User: The target is a sulfurtransferase TusA family protein from Paracoccaceae.

Target sequence: MLYDHHLDVKGALCPIPVIKAKKVLAKMSNGQRLLVETSDPVAQLDIPHMCQQFGFTLLEVEEVGGGHTFLVQK

Starting nanobody, numbered sequentially: QVQLVQSGGGLVQAGGSLRLSCAASVRVSDLFVIGWYRQAPGKQRELVADIFKRGTTTYADSGKGRFTISRDNAKNTVYLQMNRLKPEDTAVYYCHALKLGSGIEFAWGQGTQVTVSS

Structure prediction before any mutation:
């Protein structure tokens, strides 16, 4: 499977997308992947920053319908 | 609807090489990620390699240094070059893709048997 967990936070504003992504990632095994769907423009800064801060790998980002979808590997 | 059609594979002696192909019904550059998985009898399906929309590649440890994923945008095809094959590489290989749009769309190829004899 190309991702192991899915988090849809379209409609949520800062800081909600990062808070929820951190909670899911905390429960994941190392090497597992989380697909995160966002609509808040701030997520373009927050999700990459979270990955850098905690040592997660940001595998890909795509703009989708005015928001962004991220693939994060623990 | 994304459709993936696989070709390549077959029987090869240990130390040999094979190239698997995966042709897509859409532009492969439009896929968020396209990858190769394999499943040996009695084992769980495992990721082998991915190529992402921006062209970055990842490899599982089992094939690192021996396998190369690439894509040919003109042919809408992704390749897995497998070198120095070992009997433990014997499995059914599946290409798999994710496309993003109005929703999340998955596609799987039909599977290709690779058998590596000693």
């Amino acid at each position: 499977m190309l991702y192991d967990h899915h988090l849809d936070v379209k409609g949520a504003l800062c800081p909600i997308p990062v808070i929820k992504a951190k909670k899911v990632l905390a429960k994941m095994s190392n090497g597992q992947r989380l697909l995160v769907e966002t609509s808040d423009p701030v997520a373009q800064l927050d999700i990459p920053h979270m990955c850098q801060q905690f040592g997660f790998t940001l595998l890909e980002v795509e703009e989708v319908g005015g928001g962004h979808t991220f693939l994060v590997q623990k | 609807q994304v459709q993936l059609v696989q070709s390549g594979g077959g029987l090869v002696q240990a130390g040999g090489s094979l190239r698997l192909s995966c042709a897509a019904s859409v532009r492969v550059s439009d896929l968020f990620v396209i990858g190769w998985y394999r499943q040996a009898p009695g084992k769980q399906r495992e990721l082998v390699a991915d190529i992402f929309k921006r062209g970055t590649t990842t490899y599982a440890d089992s094939g690192k240094g021996r396998f190369t994923i690439s894509r040919d945008n003109a042919k809408n095809t992704v390749y897995l070059q497998m070198n120095r094959l070992k009997p433990e590489d014997t499995a059914v290989y599946y290409c798999h893709a994710l496309k993003l749009g109005s929703g999340i769309e998955f596609a799987w190829g039909q599977g290709t048997q690779v058998t590596v004899s000693s």

Advisor: All structures and binding changes here are computed, reflecting how a structure prediction model rates each variant's interface.

User: What happens with F52L and T58N in the binder's CDR2? F52 rests against target L59, E60 and L71, and T58 hydrogen-bonds to target R33.

Advisor: The pair is predicted to be damaging, so the starting design remains the parent. L52 keeps only target L59, and N58 merely grazes target R33. Leucine probably covers less surface than the ring, though either substitution could be responsible.

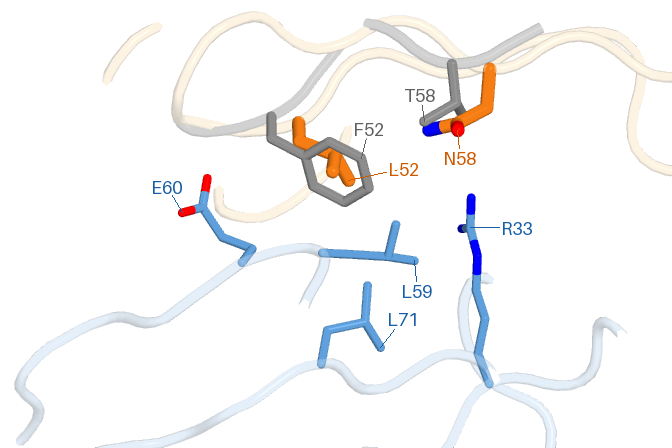
F52L and T58N near target R33, L59, E60 and L71, with old side chains gray, new ones orange and target residues blue. Here and below, any dashes link polar atoms that lie close in one sampled model; the discussion ignores those that don't recur across predictions.

User: What about F32L with F52D? F32, in CDR1, lies against target L35, E60, E62 and L71, sharing E60 and L71 with binder F52.

Advisor: Computed binding goes down sharply. The nanobody adopts a different pose, with L32 on target P15 and D52 lacking any stable contact. Losing both rings and placing a negative charge near target E60 may disfavor the original site.

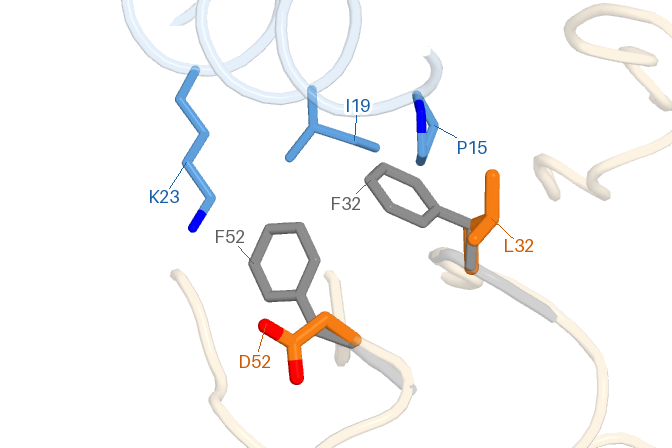
F32L and F52D with target P15, I19 and K23, the old binder overlaid on the new pose.

User: And K53Y with R54Q? In CDR2, K53 forms a salt bridge with target E62, while R54 forms one with target E60 and hydrogen-bonds to the target backbone at L58 and L59.

Advisor: This is predicted to be very damaging. No reliable pose emerges, plausibly because neutral side chains leave both glutamates without their charge partners.

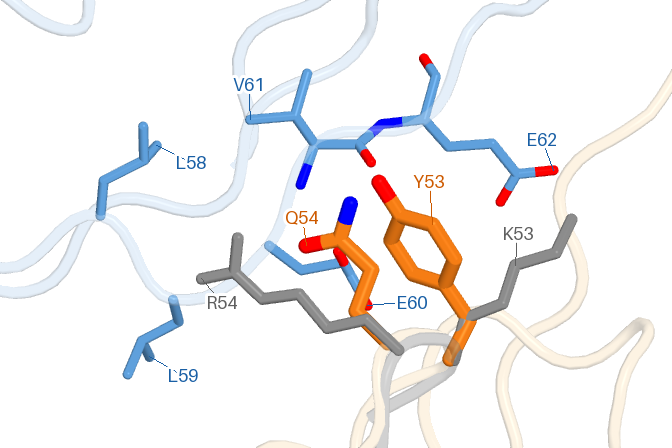
K53Y and R54Q overlaid on the parent's pose, beside target L58 through E62.

User: How do F32I and I104V fare? F32 covers the target's L35 and L71 patch, and I104, in CDR3, touches target H6, L35 and E37.

Advisor: Computed binding goes far down, and the binder's placement becomes uncertain. Both smaller side chains may underfill the surface around target L35, but their effects cannot be separated.

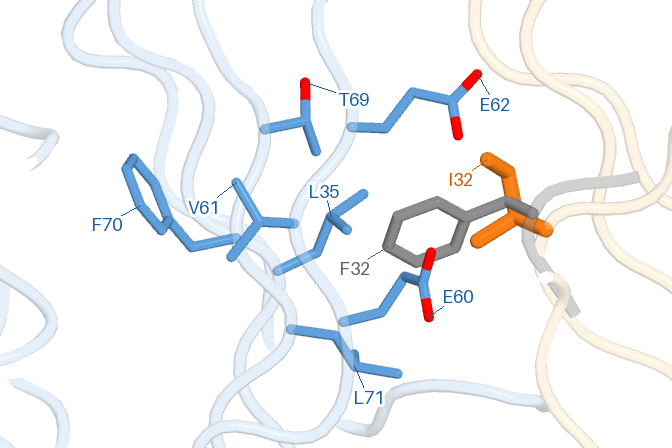
F32I among target L35, E60, E62 and L71.

User: Suppose F32W replaces the ring on that patch, and R54Y the arginine paired with target E60?

Advisor: Together they are predicted to be severely damaging, with no dependable pose. Tryptophan may be too bulky, and tyrosine cannot supply the salt bridge.

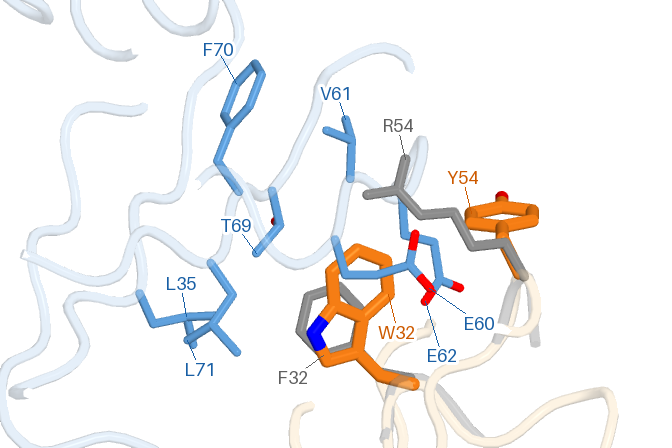
F32W and R54Y overlaid on the parent's pose, with target L35, E60, E62 and L71.

User: What does L98F do alone? This CDR3 leucine leans on target Y3.

Advisor: It sends computed binding down steeply. F98 reaches target L2, Y3 and L35, but binder Y37 and H96 lose their hold on L2, including Y37's hydrogen bond to its backbone. The ring seems to gain contacts at its neighbors' expense.

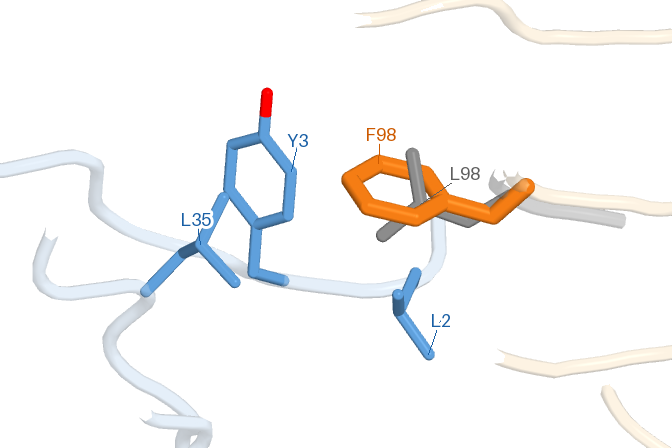
L98F beside target L2, Y3 and L35.

User: What about G101S and F106V in CDR3? G101 skims target V64, and F106 sits against target Y3.

Advisor: These are predicted to be advantageous, and this design becomes the parent. S101 still skims V64, while V106 contacts target L2. Binder L98 also gains L2, and F32 gains target V61, although binder V33 loses its L2 contact and Y37 its hydrogen bond there. A smaller residue at 106 may let the interface settle differently, but neither substitution is isolated.

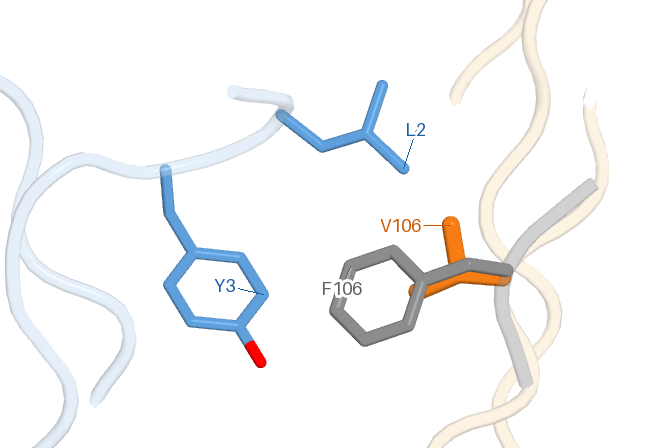
F106V beside target L2 and Y3.

User: And L98W, now that the leucine touches target L2 and Y3?

Advisor: Computed binding goes down substantially. W98 keeps both partners, and binder F32, V33 and F52 gain L2. However, H96 loses target L2, F32 loses target V61, and I104 loses target H6. As with phenylalanine, bulk here appears to disturb the surrounding fit.

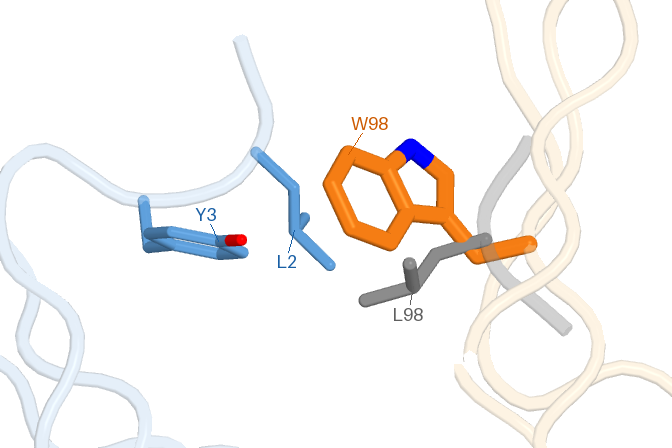
L98W beside target L2 and Y3.

User: What if K53R and R54K swap the residues paired with target E62 and E60?

Advisor: The swap is predicted to be highly damaging. R53 retains the E62 salt bridge but loses its backbone hydrogen bond to E60. K54 simply rests against E60, without the former salt bridge or hydrogen bonds. Geometry apparently matters as well as charge.

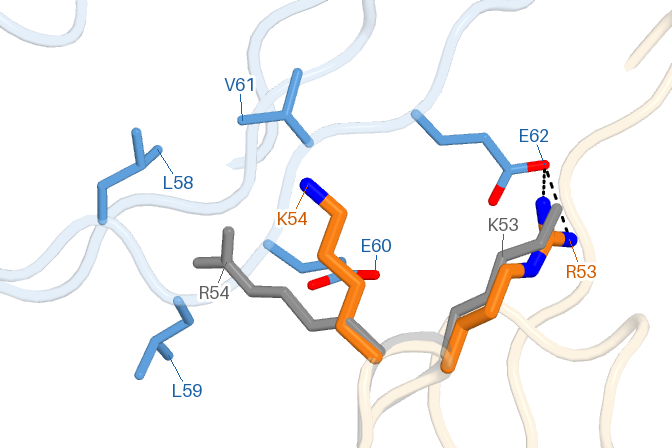
K53R and R54K along target L58 through E62.

User: How about F32L with K53R? F32 spans target L35, E60, V61, E62 and L71, and K53 bonds to target E60 and E62.

Advisor: Computed binding goes down markedly, leaving no trustworthy pose. Leucine may be a poor substitute for the flat ring, though arginine could contribute too.

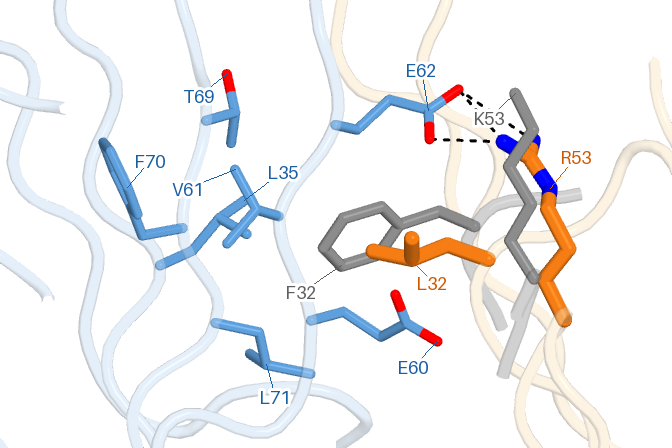
F32L and K53R near target L35, E60, E62 and L71.

User: And K53G alone, at the lysine paired with target E62?

Advisor: That is predicted to be damaging, though less severely. G53 preserves the backbone hydrogen bond to target E60, so the cost probably comes from the lost salt bridge and packing with E62.

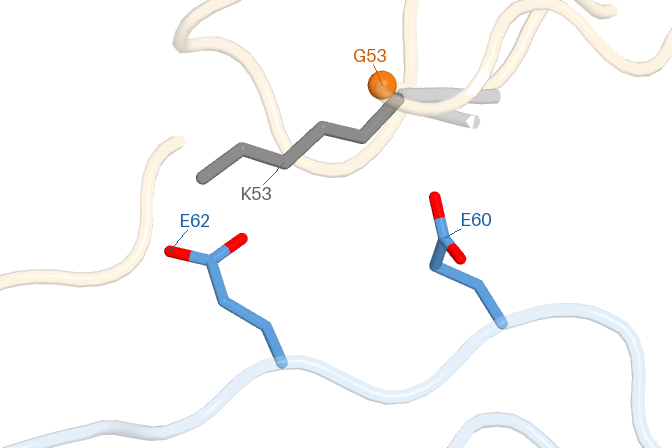
K53G beside target E60 and E62.

User: What about I104F? In this parent, the isoleucine meets target Y3, H6, L35 and E37.

Advisor: Computed binding goes down by a wide margin. F104 touches the same residues, so the contacts do not explain the drop.

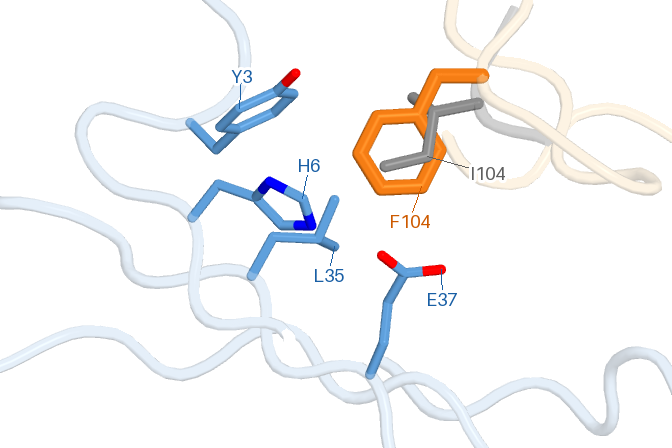
I104F among target Y3, H6, L35 and E37.

User: How does F32A fare, where the ring covers target L35, L71 and E60 through E62?

Advisor: It is predicted to be strongly damaging. A32 only brushes E60 and E62. Binder L100 gains target L35, but F52 loses target E60 and L71, and K53 loses its backbone hydrogen bond. This suggests that F32 also helps position CDR2.

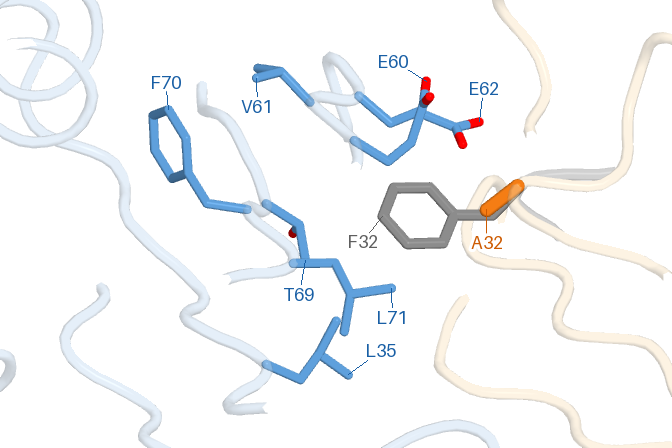
F32A facing target L35, E60, E62 and L71.

User: And T58W, replacing the threonine that hydrogen-bonds to target R33?

Advisor: Computed binding goes up, making this design the parent. W58 only lightly touches target R33, L59 and Q73. In the binder's framework, L47 gains contact with target M1 and R33, while Y37 loses its hydrogen bond to M1. The benefit may come indirectly, through shifted framework packing.

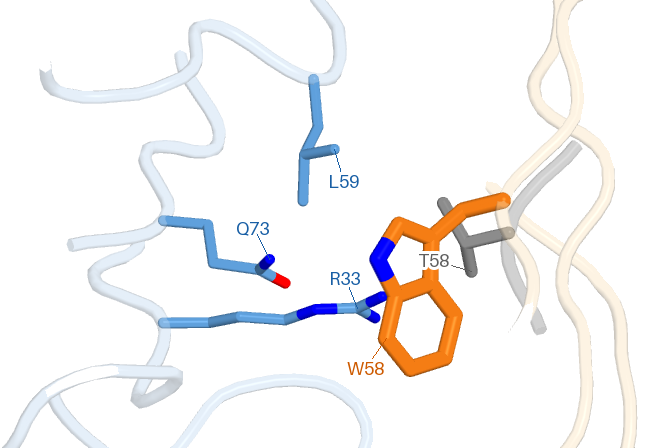
T58W near target R33, L59 and Q73.

User: What about F32K? The ring touches target E60 and E62 as well as L35, V61 and L71.

Advisor: Lysine is predicted to be very damaging, and the binder cannot be placed reliably. Despite the nearby glutamates, this position seems to need a flat, nonpolar surface.

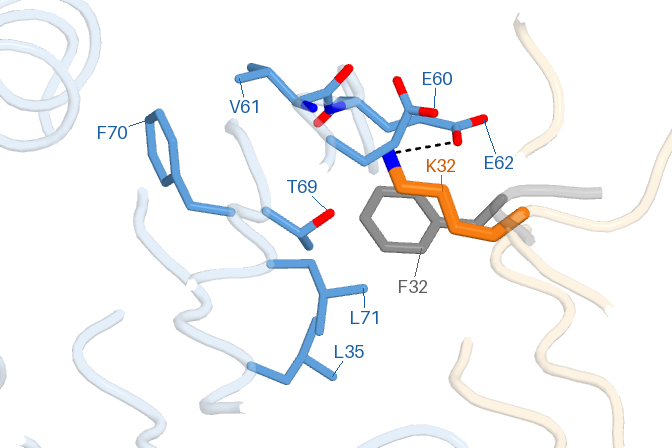
F32K among target L35, E60, E62 and L71.

User: And R54N? The arginine lies against target E60, making a salt bridge and a backbone hydrogen bond.

Advisor: Computed binding goes down heavily. N54 still touches and hydrogen-bonds to E60, but the salt bridge is gone. Binder L47 and V106 also lose contacts, while V33 and Y37 regain some. A neutral hydrogen bond apparently cannot replace arginine's charged pairing.

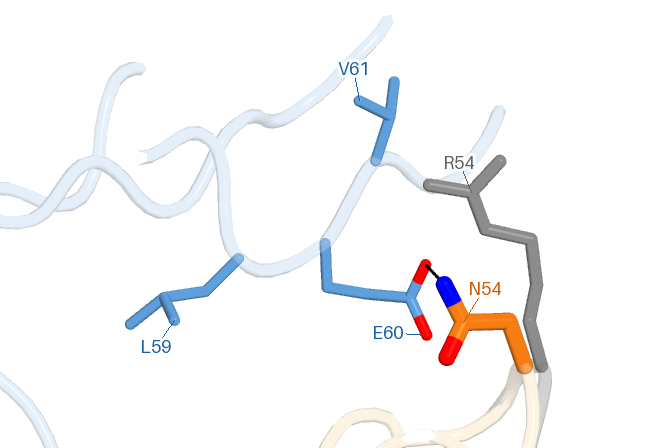
R54N beside target L59, E60 and V61.

User: What does F52L do alone? The ring now rests on target L59 and E60.

Advisor: The substitution is predicted to be greatly damaging. L52 holds only L59. Binder V33 and Y37 regain contacts at the target's N-terminus, but L47 loses target M1 and R33, and I104 loses target Y3. The broader ring probably helps seat the binder.

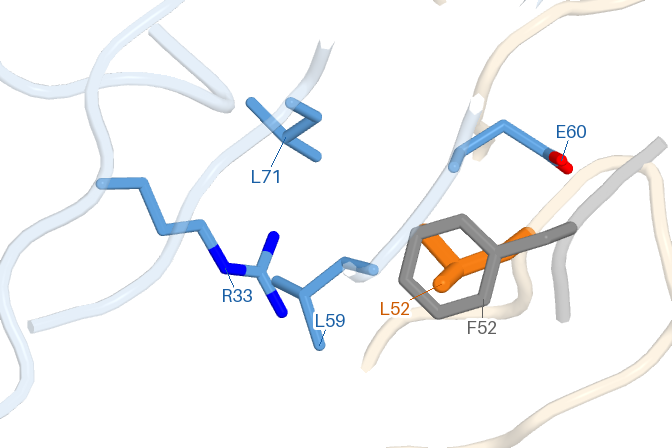
F52L near target R33, L59, E60 and L71.

User: Which design is best overall?

Advisor: The one carrying G101S, F106V and T58W, whose computed binding is far above the start's and whose interface is confidently predicted.

Its sequence: QVQLVQSGGGLVQAGGSLRLSCAASVRVSDLFVIGWYRQAPGKQRELVADIFKRGTTWYADSGKGRFTISRDNAKNTVYLQMNRLKPEDTAVYYCHALKLSSGIEVAWGQGTQVTVSS

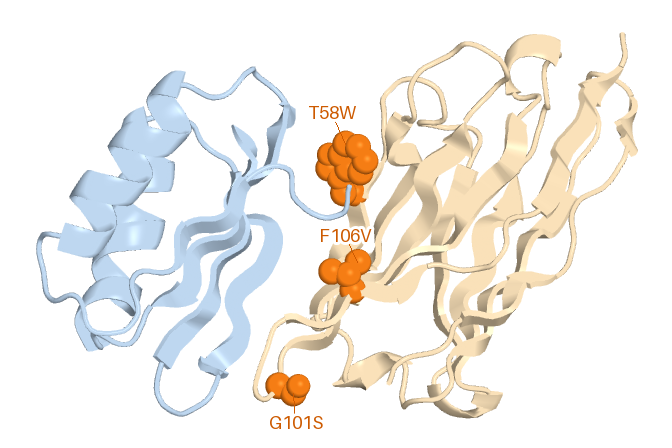
The final complex, target pale blue and binder pale orange, with substituted side chains as orange spheres.

User: What does this target want from a binder?

Advisor: The predictions favor phenylalanines at binder positions 32 and 52, covering the target's strands around L35, L59 and L71. Beside them, they favor K53 and R54, in that order, paired with target E62 and E60. Binder D50 pairs with target R33, and L100 contacts target E62, V64 and T69, though neither position is varied.

In CDR3, they favor aliphatic L98 and I104 against target L2, Y3, H6 and L35. V106 is favored together with S101, and tryptophan suits position 58 at the edge. They argue against aromatic bulk at 98 or 104, replacing F32 or F52, and neutralizing or swapping the charged CDR2 pair.